Student: The target is a STAS/SEC14 domain-containing protein from Cytophagales: MILLEKSKGVLEYDESTPCVIGRFTGFMKSDEFRAFLLKGLEYCIQYKPEGKDIMWLADTRSHSVQQKEDTDWVATHWNPKALEAGIRYVAFIVPENVFGEMAVKNYMNQSTKYGGKTLHIGMFSTANQAKEWFKKEAKVEV

The starting design is a 63-residue minibinder: MSEEDKKLAKFLKDQLVVIGIMLSIFGGEVLKNPKANSLDSRRYRALSKMRDELMVILNKIEQ

Folding the sequences together gives this model.
């Protein structure tokens, strides 16, 4: 279900997973990028099932290079806000020519902590891989 | 731009997207405490240096 459609990005909801999908389709200026990500969190809160996790799924396959200040802002502002909102699982669909031996071995499944809470991060080449990862991880995490 | 330059620029842009994701994962501590020496902080510094070097190359290609 399409929640918001802009020229440079689309927010979608997939109830079967469940996840909110942020699809990057072009270059976003800092204010646009940050607003898009914050709107994604608002939808995650709105669609989060009672007593279940919801995944944020970022489709970056058509994303332009983002400024370092914006990726730093994700690390210091968005990630803690996501944890505060109850998000525990974030996945990225990455450009296919980057998905290789190093990415599979070293960075495919990561975690980062903010206080006593852990954000679990995965990187995948397809949306189906990300959704299968979430279903597996959410079942095992009690 | 030559066809070779277009292919290289595309490759670099794709790497830079993933490097940006990694910086967003590893930056939480070091960005608030520049003297942090955790594994995540060391990863962030190495990836930040790599990003800077790749951006120089990309900018020269796209001049």
């Amino acid at each position: 279900m399409i929640l918001l459609e802009k020229s440079k990005g689309v927010l979608e909801y997939d109830e079967s997973t469940p996840c909110v999908i942020g699809r990057f389709t072009g270059f976003m200026k800092s204010d646009e990028f940050r607003a898009f990500l914050l709107k994604g969190l608002e939808y995650c809160i709105q669609y989060k099932p009672e007593g279940k996790d919801i995944m944020w799924l970022a489709d970056t396959r058509s994303h332009s290079v983002q400024q370092k200040e914006d990726t730093d802002w994700v690390a210091t502002h968005w990630n803690p806000k996501a944890l505060e909102a109850g998000i525990r699982y974030v996945a990225f669909i990455v450009p296919e020519n980057v998905f290789g031996e190093m990415a599979v071995k070293n960075y495919m499944n990561q975690s980062t902590k903010y206080g006593g809470k852990t954000l679990h991060i995965g990187m995948f080449s397809t949306a189906n891989q990300a959704k299968e990862w979430f279903k597996k991880e959410a079942k095992v995490e009690v | 731009m030559s066809e070779e330059d277009k292919k290289l620029a595309k490759f670099l842009k794709d790497q830079l997207v993933v490097i940006g994701i990694m910086l967003s994962i590893f930056g939480g501590e070091v960005l608030k405490n520049p003297k942090a020496n955790s594994l995540d902080s060391r990863r962030y510094r190495a990836l930040s240096k790599m990003r800077d070097e790749l951006m120089v190359i990309l900018n020269k290609i796209e001049q």

How does it sit?

Tutor: Every structure and outcome here reflects a computed view of the interface, with nothing measured in a lab. The binder's first helix lays V18, I21 and M22 against a largely hydrophobic surface that includes target F92, V94, V98, Y107 and M123. A loop follows, and the second helix hydrogen-bonds to target Q66, K68 and D72.

Student: What does F11Y/V18G/S24F/L31Y do to the binder?

Tutor: In the first helix, F11 grazes target N97, V18 rests on target V94 and V98, and S24 meets target T71 and V74 while its backbone bonds to target N79. Loop residue L31 covers target D72 and T76. The mutant ranks far worse. The pose shifts, with F24 reaching target F92 and I121 and G18 keeping only faint contact. Lost packing and crowding are plausible causes, though neither is isolated.

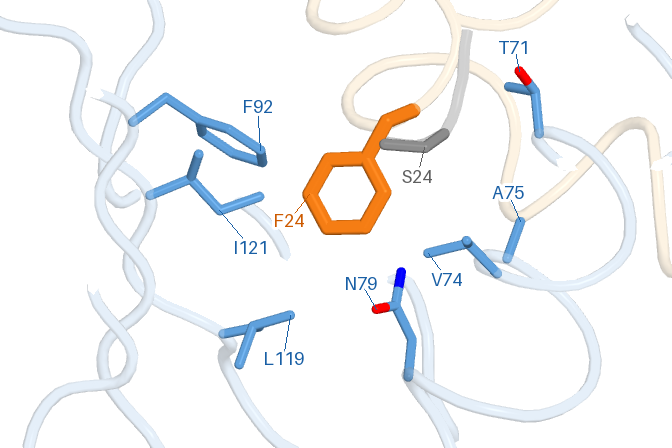
S24F near target T71, V74, N79 and F92, with the old side chain gray, the new one orange and target residues blue. In every panel, a dashed line is a polar contact in that particular model; the discussion ignores those that don't recur across predictions.

Student: And M22Q alone?

Tutor: M22, in the first helix, lies against target Y107. Predicted affinity falls. Glutamine only brushes target M123, and binder I25 loses its backbone hydrogen bond to target T112. A polar amide probably suits this aromatic surface less well than methionine does.

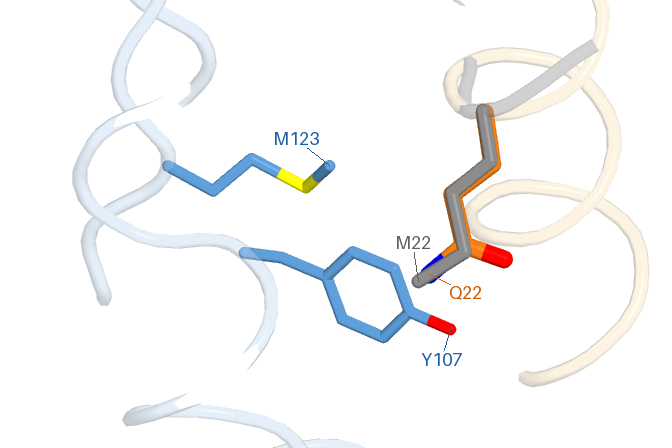
M22Q beside target Y107 and M123.

Student: What about K13P/V18T/G27S?

Tutor: Along the first helix, K13 meets target V65, V18 meets target V94 and V98, and G27 skims target A75. The combination is computed to be strongly unfavorable. P13 hardly reaches V65, T18 retains only V98, and binder M22 and F26 lose target Y107. Proline may distort the helix, while threonine brings a hydroxyl into a hydrophobic patch.

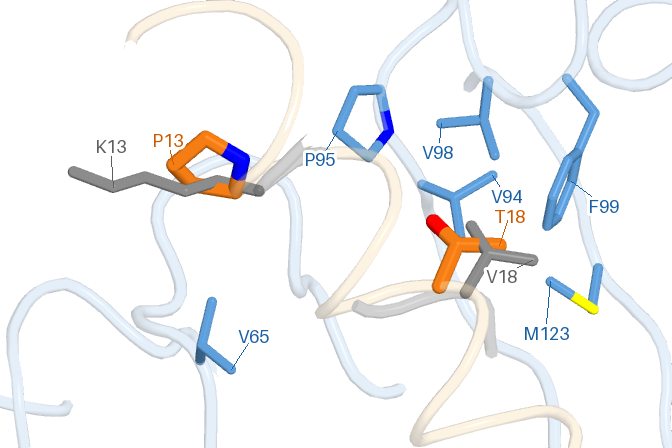
V18T and K13P with target V65, V94 and V98.

Student: How does L16T fare?

Tutor: L16, also in the first helix, leans on target V65. This mutant ranks better and becomes the best design so far. Threonine keeps that contact, binder V17 joins it, and binder Q15 bonds to the backbone of target N97 and F99, although binder D14 and I25 lose hydrogen bonds. The benefit may come from this rearrangement.

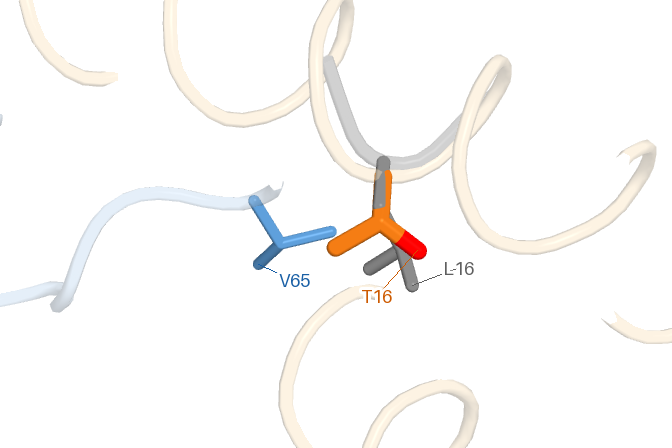
L16T next to target V65.

Student: From there, what about T16A/I21Q/Y44W/R51D?

Tutor: T16 touches target V65, and I21 nestles among target T60, F92 and M123. In the second helix, Y44 bonds to target D72, while R51 bonds to the target Q66 backbone and lies along target K68. Predicted affinity falls sharply. A16 keeps its contact, but Q21 retains only F92, and W44 and D51 lose those hydrogen bonds. Both packing and polar losses probably contribute.

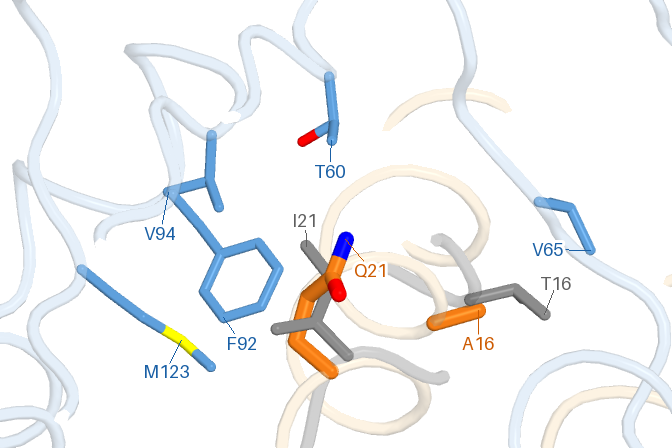
I21Q and T16A with target T60, V65, F92 and M123.

Student: And G28F/L31H/M55F?

Tutor: In the loop, G28 grazes target A75 and Y114, and L31 covers target D72 and T76. M55, in the second helix, meets target V65. The mutant ranks worse. Yet F28 gains packing against target P80 and Y114, H31 bonds to D72, and F55 keeps V65. Binder D52 loses its salt bridge to target K68, which may offset those additions.

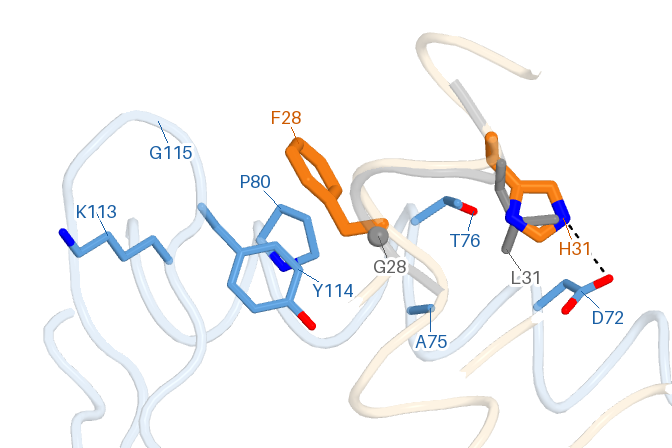
L31H and G28F near target D72, T76, P80 and Y114.

Student: What happens with T16L/D40N/M50E/E62L?

Tutor: T16 sits on target V65. In the second helix, D40 bonds to target T112, M50 brushes target F99, and E62 has no lasting contact. Predicted affinity rises, making this the best design so far. The restored leucine keeps V65, N40 bonds to the target S111 backbone, and neither E50 nor L62 engages the target. Binder D14 regains its bond to target N97 as binder Q15 loses its bonds to the target backbone. No single mutation can take the credit.

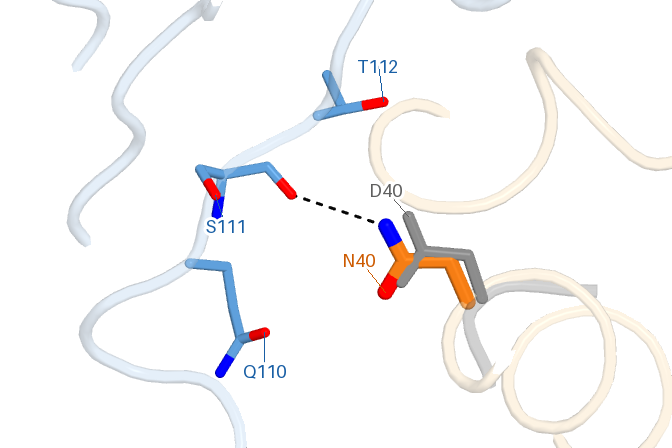
D40N beside target Q110, S111 and T112.

Student: What does S24Q do to that design?

Tutor: S24 fits against target T71 and V74, with its backbone bonded to target N79. The change is computed to be highly unfavorable. Glutamine keeps only V74, and binder R43 loses its bond to target Q110. Together with the earlier mutant containing S24F, this suggests there is room only for a small side chain.

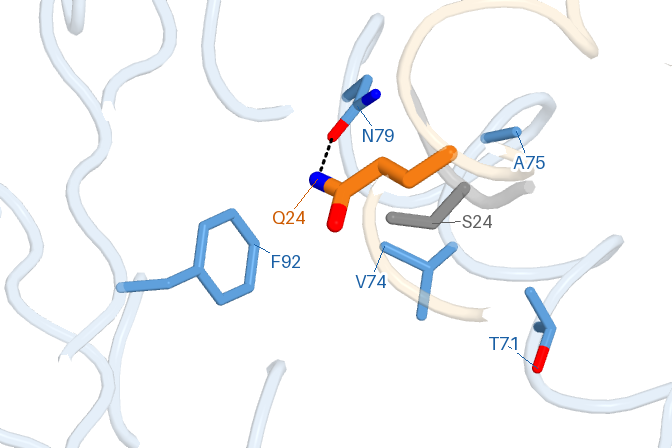
S24Q among target T71, V74 and N79.

Student: And the reversal, N40D?

Tutor: N40 bonds to the target S111 backbone. Predicted affinity is essentially unchanged, so asparagine stays. Aspartate only skims target S111 and T112. That bond therefore seems dispensable, and the earlier gain probably owes more to the accompanying mutations.

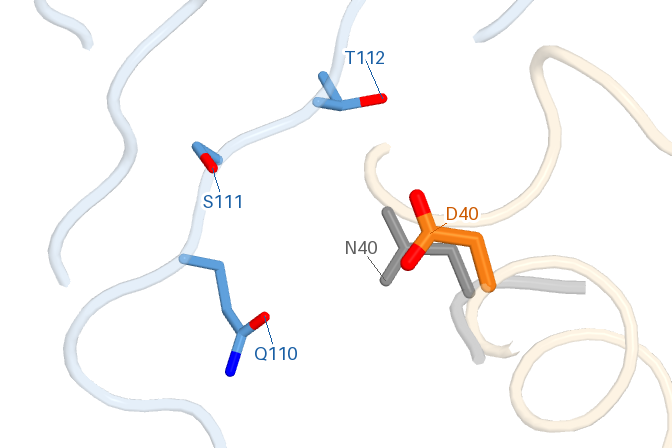
N40D with target Q110, S111 and T112.

Student: How about L8R/L12I/V18L?

Tutor: In the first helix, L8 and L12 make no stable target contact, while V18 now touches target V94, V98 and V104. The mutant ranks better and is carried forward as the best design so far. R8 and I12 remain off the interface, L18 meets target V98 and M102, and binder F11 settles against target N97. Leucine's longer hydrophobic reach is a plausible explanation, but V18L is not tested alone.

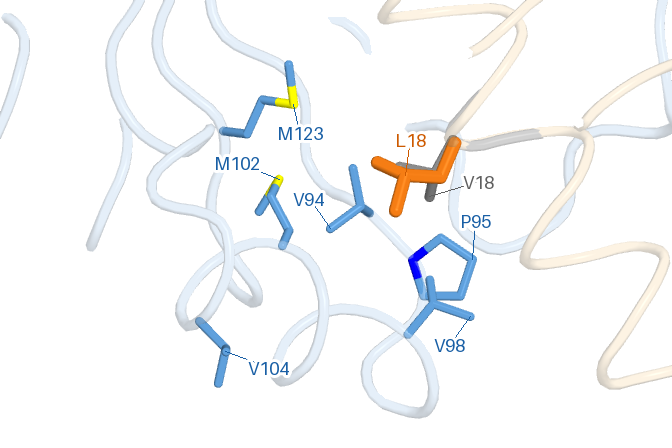
V18L among target V94, V98, M102 and V104.

Student: What comes of F11I/K32Y/R43I/R51H?

Tutor: F11 rests on target N97 and V98, and loop residue K32 has no steady partner. In the second helix, R43 lies against target Y107 and bonds to target Q110, while R51 engages target Q66 and K68. This set is computed to be unfavorable. I11 and I43 lose contact, and H51 keeps K68 without the Q66 backbone bond. Those losses apparently outweigh gains such as Y32's bond to the target T76 backbone.

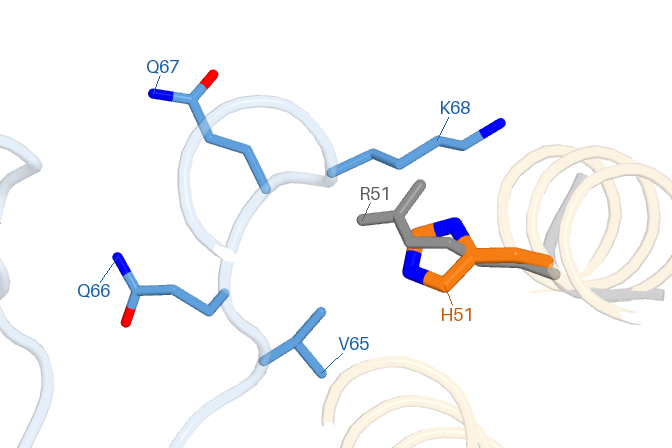
R51H near target Q66 and K68.

Student: And D14A/L16M/I21Y?

Tutor: D14, in the first helix, contacts target P95, N97 and V98, hydrogen-bonding to N97. L16 meets target V65, and I21 meets target T60, F92 and M123. Predicted affinity falls. A14 merely grazes V98, M16 keeps V65, and Y21 trades M123 for target H63. The lost aspartate contacts or the bulky tyrosine could be responsible.

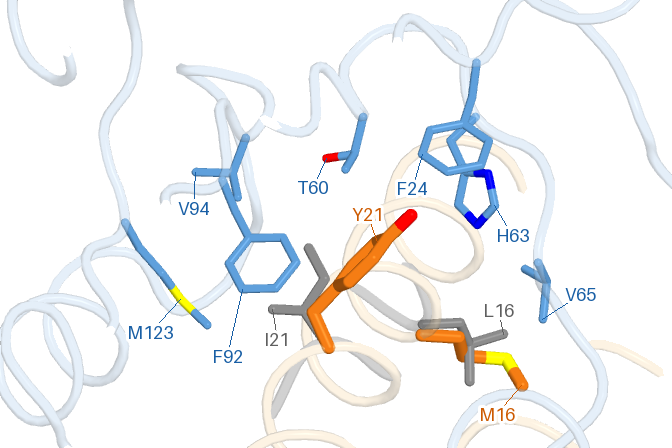
I21Y and L16M with target T60, H63, V65, F92 and M123.

Student: What about the charge swap R43E?

Tutor: R43 lies on target Y107 and bonds to target Q110. The mutant ranks about the same and is not kept. Glutamate scarcely reaches Y107, while binder M22 picks up Q110. Either that compensates, or the arginine's contacts contribute little.

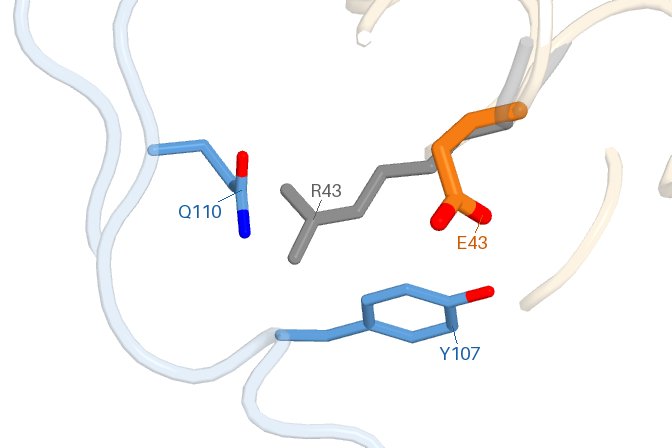
R43E beside target Y107 and Q110.

Student: How does L31A compare?

Tutor: L31 reaches from the loop to target D72 and T76. This mutant ranks worse. Alanine has only a glancing contact with T76, suggesting that leucine's bulk provides useful packing even against polar residues.

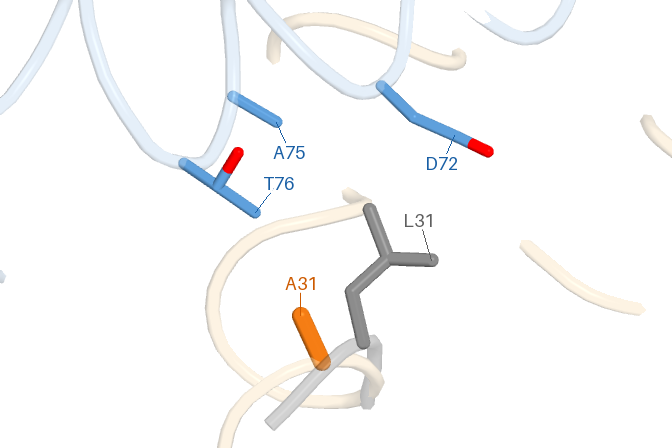
L31A near target D72, A75 and T76.

Student: And I21L?

Tutor: I21 sits among target T60, F92 and M123. Predicted affinity holds level, and isoleucine stays. Leucine keeps T60 and F92, so a hydrophobic side chain of similar size seems sufficient.

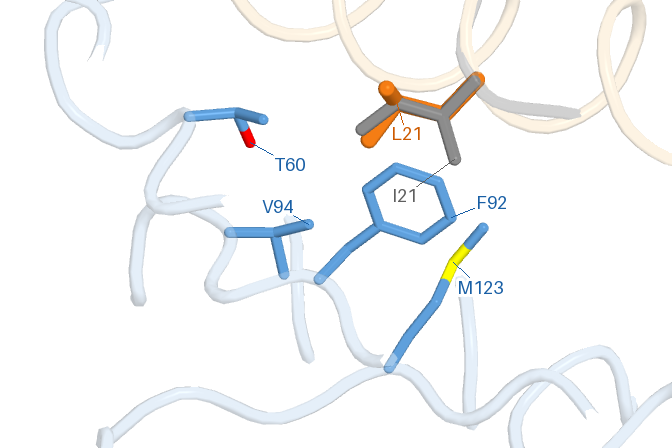
I21L among target T60, F92 and M123.

Student: What does F11H do?

Tutor: F11 rests against target N97 and V98. The mutation is computed to be about neutral and is not adopted. Histidine replaces that packing with a hydrogen bond to target E101, perhaps an even trade.

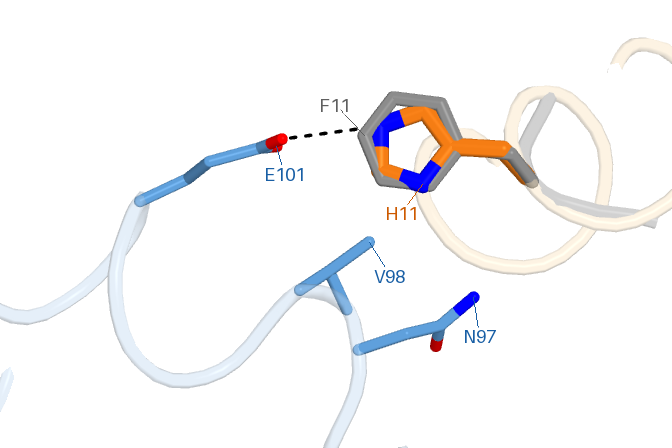
F11H with target N97, V98 and E101.

Student: What about K32E?

Tutor: K32, in the loop, has no persistent target contact. The ranking hardly moves, so lysine remains. Glutamate just brushes target T76, and charge here probably matters little.

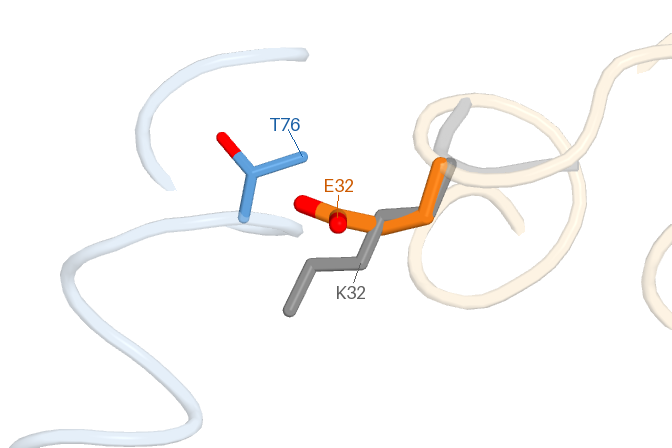
K32E near target T76.

Student: And F11Y by itself?

Tutor: F11 again starts against target N97 and V98. Predicted affinity stays about the same, and phenylalanine is retained. Tyrosine preserves the packing and adds a bond to target E101, which may only repay the cost of displacing water.

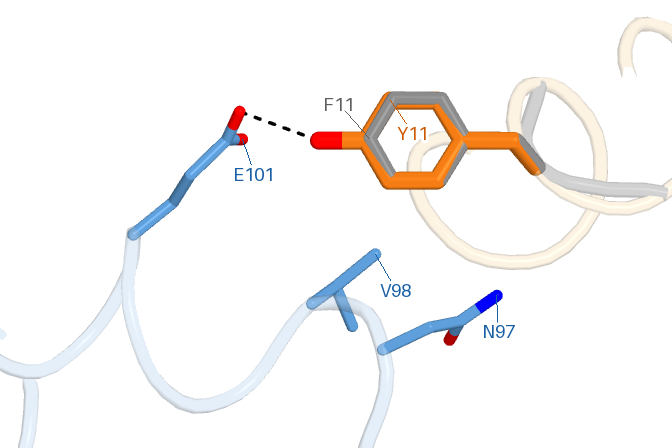
F11Y beside target N97, V98 and E101.

Student: Which design is best overall?

Tutor: The one carrying L8R/L12I/V18L/D40N/M50E/E62L, which ranks far better than the start and has a confidently predicted interface: MSEEDKKRAKFIKDQLVLIGIMLSIFGGEVLKNPKANSLNSRRYRALSKERDELMVILNKILQ

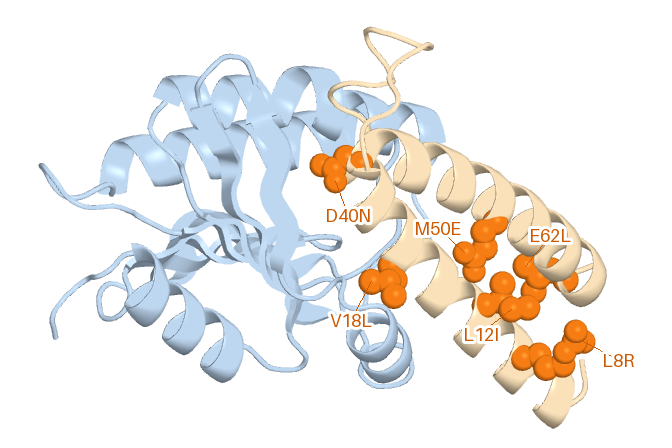
The whole final complex, with the target pale blue, the binder pale orange and side chains that differ from the start as orange spheres.

Student: What does this target want from a binder?

Tutor: The predictions favor a helix with a hydrophobic face: leucine at 18 against target V98 and M102, isoleucine or leucine at 21 against target T60 and F92, and methionine at 22 against target Y107. They also favor a small serine at 24 beside target T71 and V74, and a loop leucine at 31 over target D72 and T76. Single mutations give the clearest support for positions 22, 24 and 31.

Around that core, binder D14, Y44 and R51 hydrogen-bond to target N97, D72 and Q66, respectively. They look worth keeping, although they change only in combined mutants. Binder positions 11, 32, 40 and 43 tolerate the single substitutions tried, so an extra hydrogen bond need not raise predicted affinity. The predictions argue against polar residues on the hydrophobic face, bulk at 24, trimming 31 to alanine and, less certainly, introducing glycine or proline within the first helix.